Fitting a helical minibinder to an archaeal DUF1284 protein

The site on this archaeal DUF1284 domain-containing protein posed a problem of mixed chemistry. Aromatic and aliphatic side chains lay among charges of both signs, beside a glycine-containing loop with backbone groups available for hydrogen bonding. A binder had to cover the nonpolar surface without burying polar groups unpaired. Every structure and binding outcome described here was computed rather than measured.

Target sequence: MKAKLRGHHLICLNFFRGEGYSEEFIKNIYSVVAKEEVEIVEGPDEVCARCPYLKDNKCSSGEYTDEKILFQDKEALRLLCFKPGRVVDWELISARLPQLLEKWKVQFCMDCGYRKVCFGQM

Starting binder, 70 residues: SMRRLIREKRRIRRRMMRTSQRLSMRIRKLEREGEAGAAEAARLKRIRDAAFDRSFRKKWEVLKRLYAAQ

Predicted structure:
Amino acid sequence: MKAKLRGHHLICLNFFRGEGYSEEFIKNIYSVVAKEEVEIVEGPDEVCARCPYLKDNKCSSGEYTDEKILFQDKEALRLLCFKPGRVVDWELISARLPQLLEKWKVQFCMDCGYRKVCFGQM
Amino acid sequence: SMRRLIREKRRIRRRMMRTSQRLSMRIRKLEREGEAGAAEAARLKRIRDAAFDRSFRKKWEVLKRLYAAQ
Repeated sequence: MKAKLRGHHLICLNFFRGEGYSEEFIKNIYSVVAKEEVEIVEGPDEVCARCPYLKDNKCSSGEYTDEKILFQDKEALRLLCFKPGRVVDWELISARLPQLLEKWKVQFCMDCGYRKVCFGQM
Repeated sequence: SMRRLIREKRRIRRRMMRTSQRLSMRIRKLEREGEAGAAEAARLKRIRDAAFDRSFRKKWEVLKRLYAAQ
């Protein structure tokens, strides 16, 4: 079984420790990340399908617009050197994190409402 | 060897996800109890986060070794 994930989820879900909008949302993320392989998709994905902010096939989370989230996806894929439609596994995704994570944190995580949740005491 | 490091990273990741899931489900149940569950929920969050951070640091060191070998 393969998960279908958008760009920024390829990076952010590596730091998921169980904080989320609802029990259903959290359970869904654990189901998704338990799959060994990921097919890279554009737009709302399996995580978004259980997100309370998904409306009319557009996803926004608080102050994030659909356009901003799509830009994050594009930048995630650029930094990871992946293209939509490619199938990868979590091992390949995580192997590329050391070289990109600082750039990602500076560009997107400093203003993110989940920064402390994702990184904790790391 | 690289194969051993990859297997170790996979094991760490699987354990991280299983442990964090178990604790997070217990935490959510306690949070739904409101004030009655708040202290225990906070305690379990600290345990979950500490365990996650320890495992992530181990995984991160393995990842850096794999990256340096490329």

The binder met the target with two helices. Each mutant was compared with the parent sequence, the best design at that point. Residues belong to the binder unless assigned to the target.

1. The first mutant combined R to S at position 10, in helix 1, with D to G at position 49, in helix 2. R10 had rested against target E91, and D49 had formed a salt bridge with target R17. Against the target, the pair made for a worse predicted binder. S10 only grazed target E36, and G49 scarcely reached target R17. The lost bridge and glycine's low helix propensity may both have contributed.

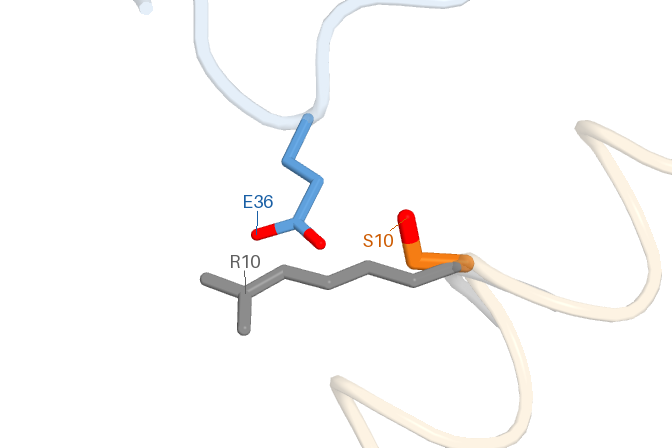
R to S at position 10 near target E36, with the old binder overlaid on the new pose (old side chain gray, new orange, target blue). Each close-up shows one of several predicted models, with close polar atoms joined by dashes; the text goes by what most predictions agree on, which may be fewer bonds.

2. This mutant carried R to Y at position 10, D to E at position 49 and Y to A at position 67. The original residues had contacted target E91, R17 and Q99, respectively. The thing to know about this set is that it weakened the modelled interaction. Y10 lay against target E36, E49 kept the salt bridge, and A67 had no lasting partner. Conserving the charge at position 49 was evidently not enough.

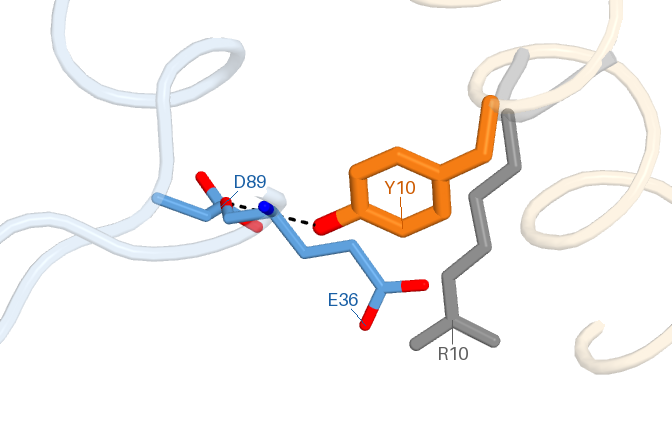
R to Y at position 10 near target E36 and D89, with the old binder overlaid on the new pose.

3. Helix 1 received R to Y at position 13, S to Y at position 20 and Q to W at position 21. R13 had touched target W90 and the V33 backbone, while S20 and Q21 had hydrogen-bonded to target Y30. With these introduced, the computed verdict for binding was severe impairment. No reliable binding arrangement emerged, so crowding by the three aromatic side chains remained a conjecture.

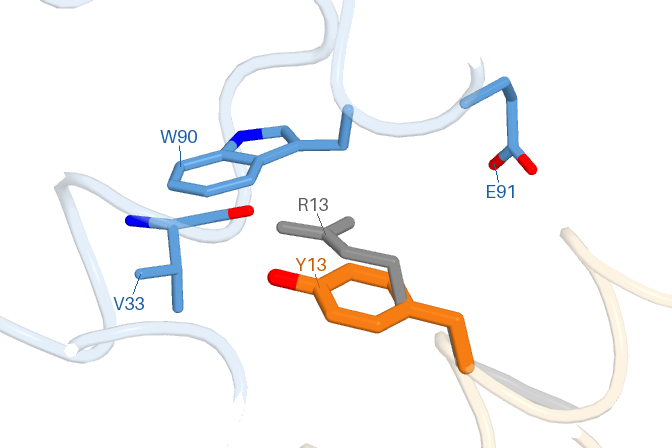
R to Y at position 13, overlaid on the parent's pose near target V33, W90 and E91.

4. R to Q at position 13 accompanied K to Y at position 45 and R to M at position 48. R13 had contacted target V33 and W90; in helix 2, K45 had brushed target E19 and R48 had paired with its charge. Relative to the parent sequence, the substitutions greatly weakened the predicted association. Q13 had no stable contact, M48 hardly reached target R17, and Y45 leaned on target E19. Neutral packing probably could not replace the arginines' polar interactions.

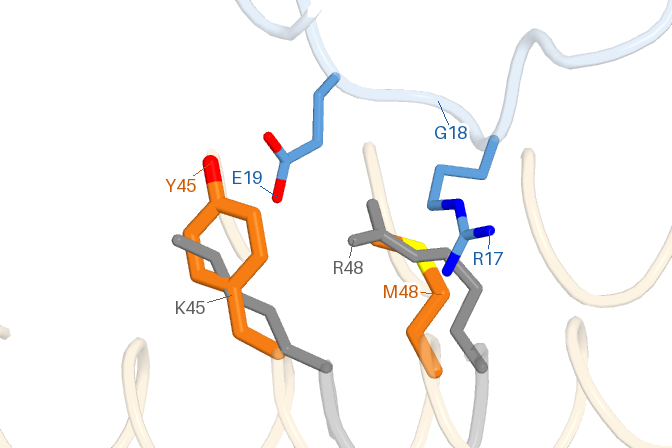
R to M at position 48 and K to Y at position 45, near target R17, G18 and E19.

5. R to K at position 32 was paired with F to V at position 52. R32, in helix 1, had formed a salt bridge with target E23, and F52, in helix 2, had covered target F15, F16 and R17. The result was a poorer binder in the prediction. K32 lost the bridge despite keeping the charge, and V52 reached only target R17. Both replacements were plausibly too short.

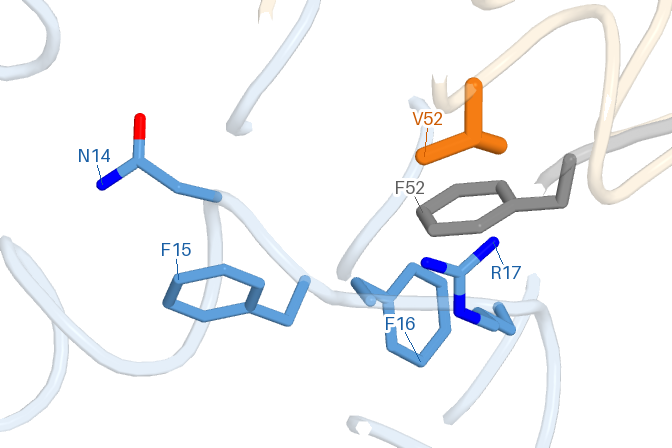
F to V at position 52, near target F15, F16 and R17.

6. F to T at position 52 came with D to N at position 53. F52 had spanned target F15 to R17, while D53 had paired with target R17, hydrogen-bonded to the target's Q121 backbone and touched its M122. These substitutions sharply weakened the computed interaction. Both new residues contacted only target R17, T52 by packing and N53 through a hydrogen bond. Losing nonpolar coverage and a charge pair together likely explained the drop.

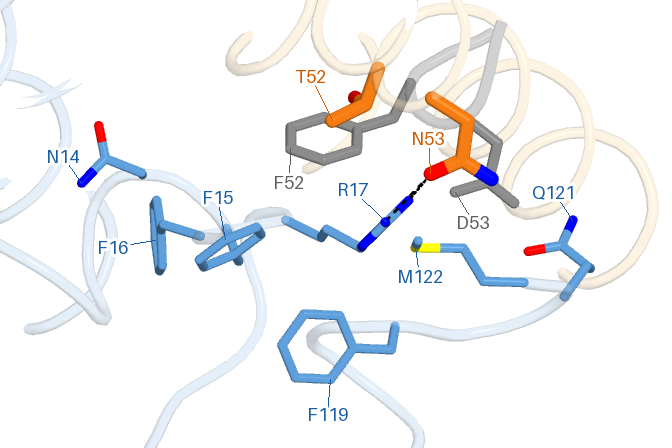
D to N at position 53 and F to T at position 52, near target F15, R17, Q121 and M122.

7. Helix 2 received R to F at position 48, F to Y at position 56 and K to P at position 59. R48 had paired with target E19, F56 had lain against target F15 and M122, and K59 had grazed target N14. The predicted verdict for binding was impairment. F48 settled against target R17, while Y56 and P59 held no persistent contacts. Proline may have distorted the helix, compounding the lost salt bridge.

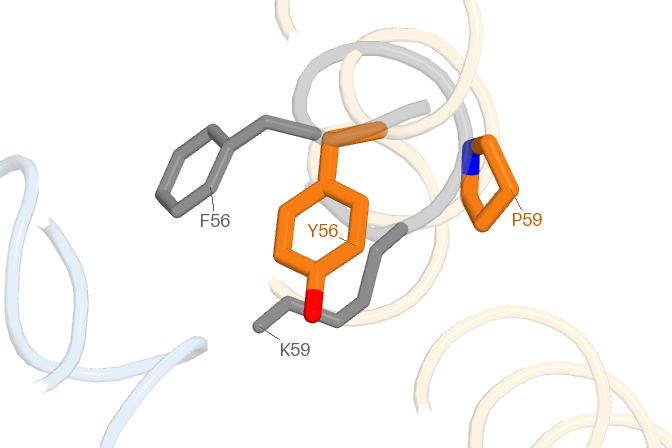
F to Y at position 56 and K to P at position 59, with the old binder overlaid on the new pose.

8. This mutant combined I to V at position 6, K to E at position 9 and Y to A at position 67. I6 had brushed target E91, K9 had paired with it and hydrogen-bonded to target S94, and Y67 had touched target Q99. Relative to the parent sequence, the set strengthened the predicted association, and all three substitutions were carried forward. V6 packed against target E91, and A67 barely reached target Q99. E9 kept the hydrogen bond but placed a like charge near target E91. A new salt bridge from R13 to that glutamate may have offset the repulsion.

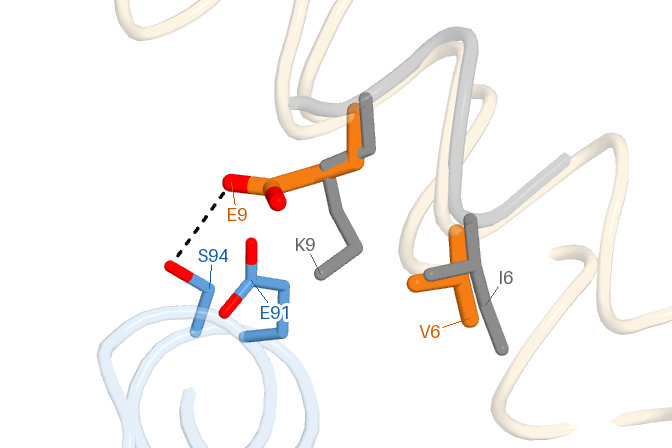
K to E at position 9 and I to V at position 6, near target E91 and S94.

9. R to Y at position 13 was joined by F to Q at position 52. In the new parent sequence, R13 had engaged target W90 and E91, and F52 had covered target F15 to R17. Against the target, these made for a much worse modelled binder. The binder shifted, with Y13 hydrogen-bonding to the target backbone at L13 and F16, and Q52 at R17. These bonds apparently did not repay the lost salt bridge and aromatic packing.

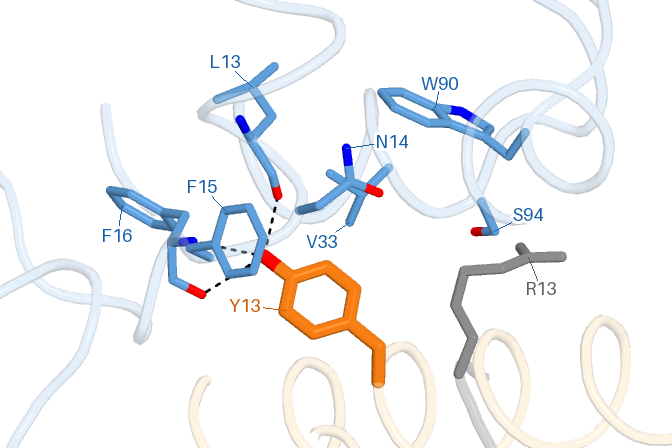
R to Y at position 13, near target L13, N14, F16, V33 and W90.

10. The substitutions were R to K at position 32, K to S at position 45 and A to S at position 67. R32 had paired with target E23, while K45 and A67 had skimmed target E19 and Q99, respectively. The point to note is that the set weakened the predicted interaction. S67 hydrogen-bonded to target Q99, but S45 lost contact and K32 again formed no bridge, suggesting that arginine's reach mattered.

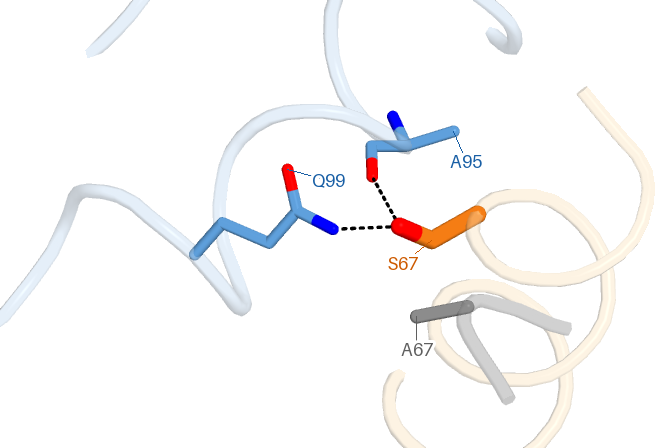
A to S at position 67, near target A95 and Q99.

11. This mutant carried R to I at position 13, S to D at position 20 and D to E at position 53. R13 had contacted target W90 and E91, S20 target R17 and Y30, and D53 target R17, Q121 and M122. The computed verdict was a large loss of binding. The binder could not be placed with confidence, leaving no contacts to explain the result.

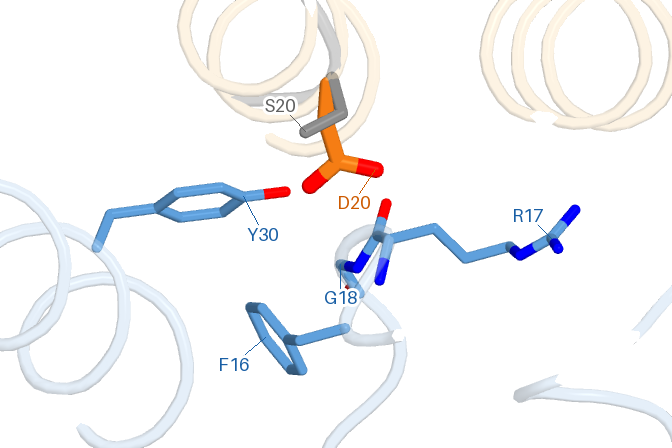
S to D at position 20, overlaid on the parent's pose near target R17 and Y30.

12. S to N at position 24 accompanied R to Y at position 48. Both sites faced the target loop, where S24 had touched G18 and hydrogen-bonded to the R17 backbone, and R48 had paired with target E19. Compared with the parent sequence, the modelled association was far weaker. Both new residues bonded to the target's R17 backbone, and N24 also to target Y30, which lost its hydrogen bonds to S20. That rearrangement and the missing salt bridge were plausible causes.

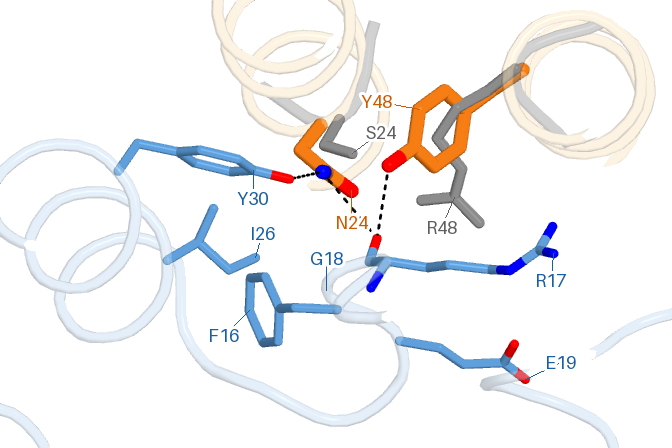
S to N at position 24 and R to Y at position 48, near target R17, E19, I26 and Y30.

13. R to E at position 13 came with F to L at position 56 and L to M at position 63. R13 had engaged target W90 and E91, F56 target F15 and M122, and L63 target S94. Together they made for a far poorer predicted binder. In a shifted pose, E13 met target N14, L56 target F15 and F119, and M63 target L97, P98 and L101. Charge reversal near target E91 may have outweighed the new packing.

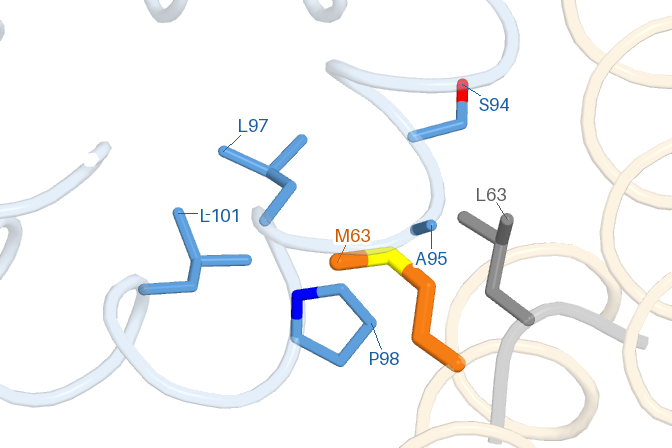
L to M at position 63, near target S94, L97, P98 and L101.

14. This mutant combined E to N at position 9, S to W at position 20 and F to T at position 56. E9 had bonded to target S94, S20 to target Y30, and F56 had covered target F15 and M122. The combination greatly weakened the computed interaction. N9 bonded to target E91, and T56 lost contact. W20 lay against target R17 and Y30 and bonded to the loop backbone, apparently displacing S24 from it.

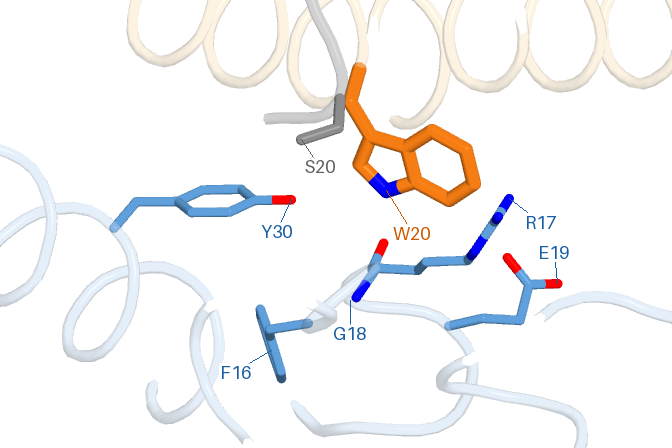
S to W at position 20, near target R17, G18 and Y30.

15. The substitutions were R to G at position 13, R to L at position 28 and R to I at position 48. R13 and R48 had paired with target E91 and E19, respectively, while R28 had rested on target S22 and I26. The expected verdict for binding was severe impairment. L28 packed against target S22 and E23, but G13 and I48 made little or no contact. The lost salt bridges offered the likeliest explanation.

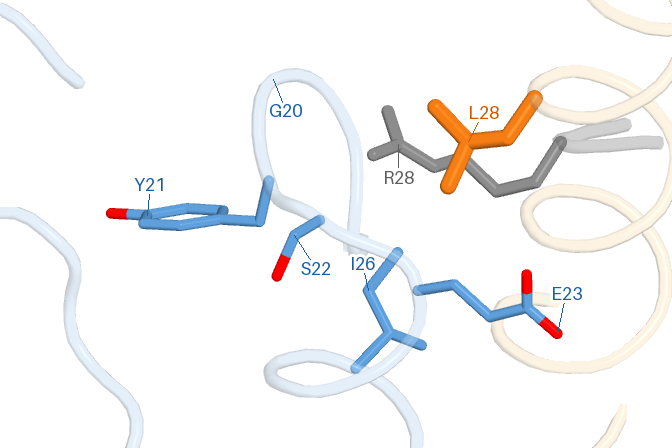
R to L at position 28, near target S22, E23 and I26.

16. Q to E at position 21 was paired with K to R at position 45. Q21 had packed against target Y30 and made a backbone hydrogen bond with it, while K45 had only grazed target E19. Relative to the parent sequence, the pair strengthened the predicted association, and both were retained. E21 kept the same contacts, whereas R45 formed a salt bridge with target E19. That bridge probably helped, although neither substitution was tested alone.

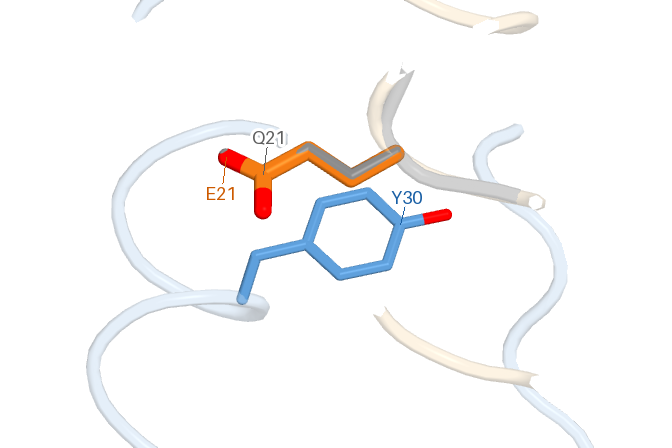
Q to E at position 21, beside target Y30.

17. S to L at position 24 accompanied R to T at position 48. Both original residues had hydrogen-bonded to the target's R17 backbone, and R48 had also paired with target E19. Against the target, these made for a much worse predicted binder. No dependable pose was found. Leucine's side chain cannot hydrogen-bond and threonine carries no charge, so the hold on the loop may have failed from both helices.

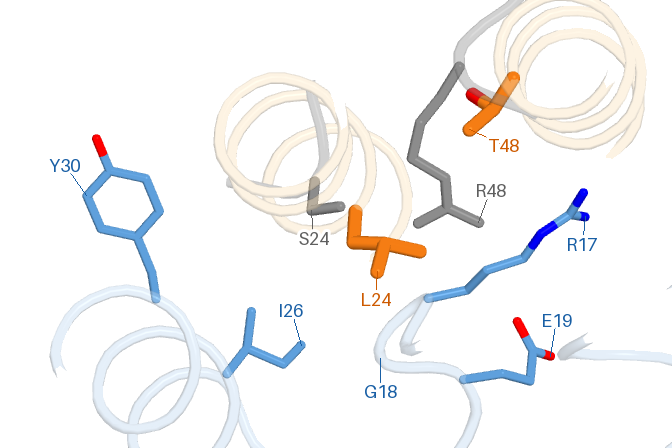
S to L at position 24 and R to T at position 48, near target R17, G18 and E19.

18. V to T at position 6 came with R to L at position 28. V6 had touched target E91, and R28 target S22 and I26. The thing to know about this pair is that it left the modelled interaction about the same, and the parent sequence was kept. T6 still met target E91, and L28 rested on target E23 and I26. Position 28 seemed to need packing more than charge, which pointed to the other substitutions as the trouble in mutant 15.

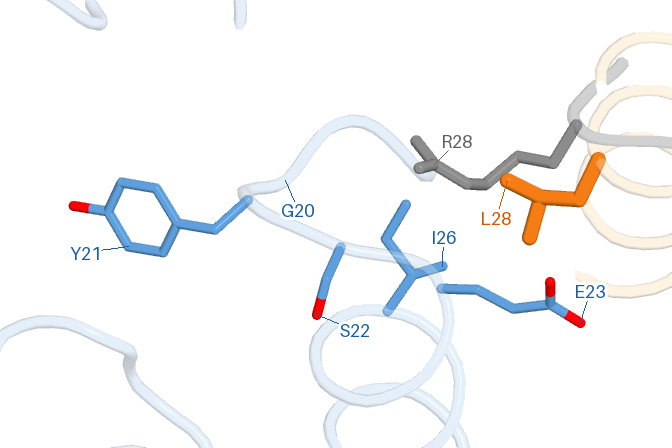
R to L at position 28, beside target S22, E23 and I26.

19. This mutant carried E to A at position 9, S to A at position 20 and S to T at position 24. The original residues had hydrogen-bonded to target S94, Y30 and the R17 backbone, respectively. The computed verdict for binding was essentially no change, and the parent sequence stood. A9 grazed target E91, A20 packed against target Y30, and T24 kept the backbone bond while reaching target I26. Small residues apparently fitted here, though relief of repulsion at position 9 could have masked a cost.

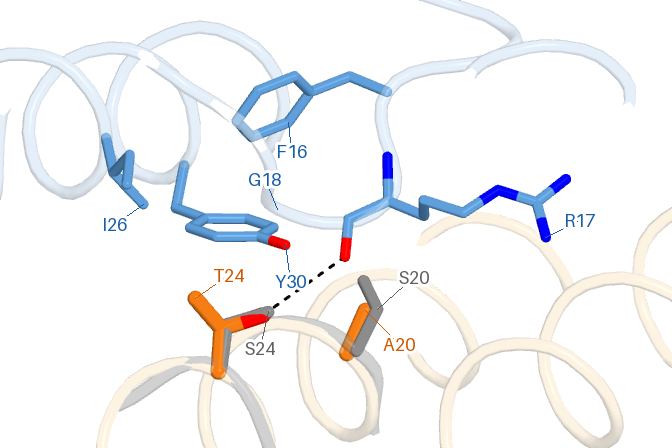
S to T at position 24 and S to A at position 20, near target R17, G18, I26 and Y30.

The best design was mutant 16, which added E21 and R45 to the V6, E9 and A67 inherited from mutant 8. Its interface was modelled with confidence, and it was predicted to bind far better than the starting design.

Final sequence: SMRRLVREERRIRRRMMRTSERLSMRIRKLEREGEAGAAEAARLRRIRDAAFDRSFRKKWEVLKRLAAAQ

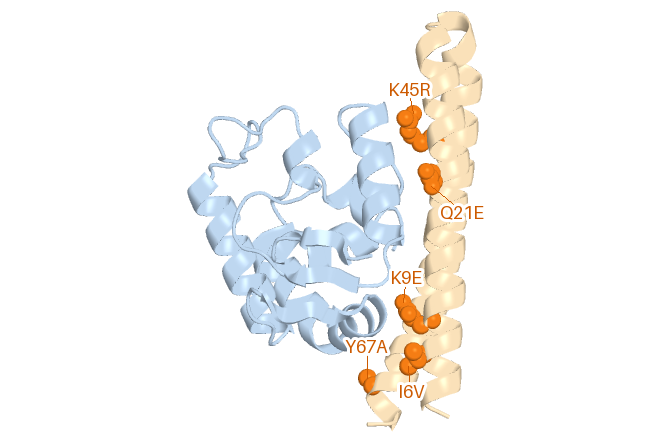
The final complex, with the target pale blue, the binder pale orange and side chains that differ from the start as orange spheres.

The predictions favored arginines facing the target's glutamates: position 13 for target E91, position 32 for target E23, and positions 45 and 48 for target E19. Aspartates at positions 49 and 53 complemented target R17. Phenylalanines at positions 52 and 56 covered the surface around target F15, while small residues, such as serine or alanine at position 20 and serine or threonine at position 24, suited the space between the target's loop and its Y30. M17, M25 and W60 supplied further packing but were never varied.

Positions 6, 9, 28 and 67 appeared more tolerant. The predictions disfavored replacing R13 or R48, shortening R32, putting bulky residues at positions 20 and 24, and giving up either phenylalanine. Because every mutant carried several substitutions, these preferences were inferences from recurring patterns.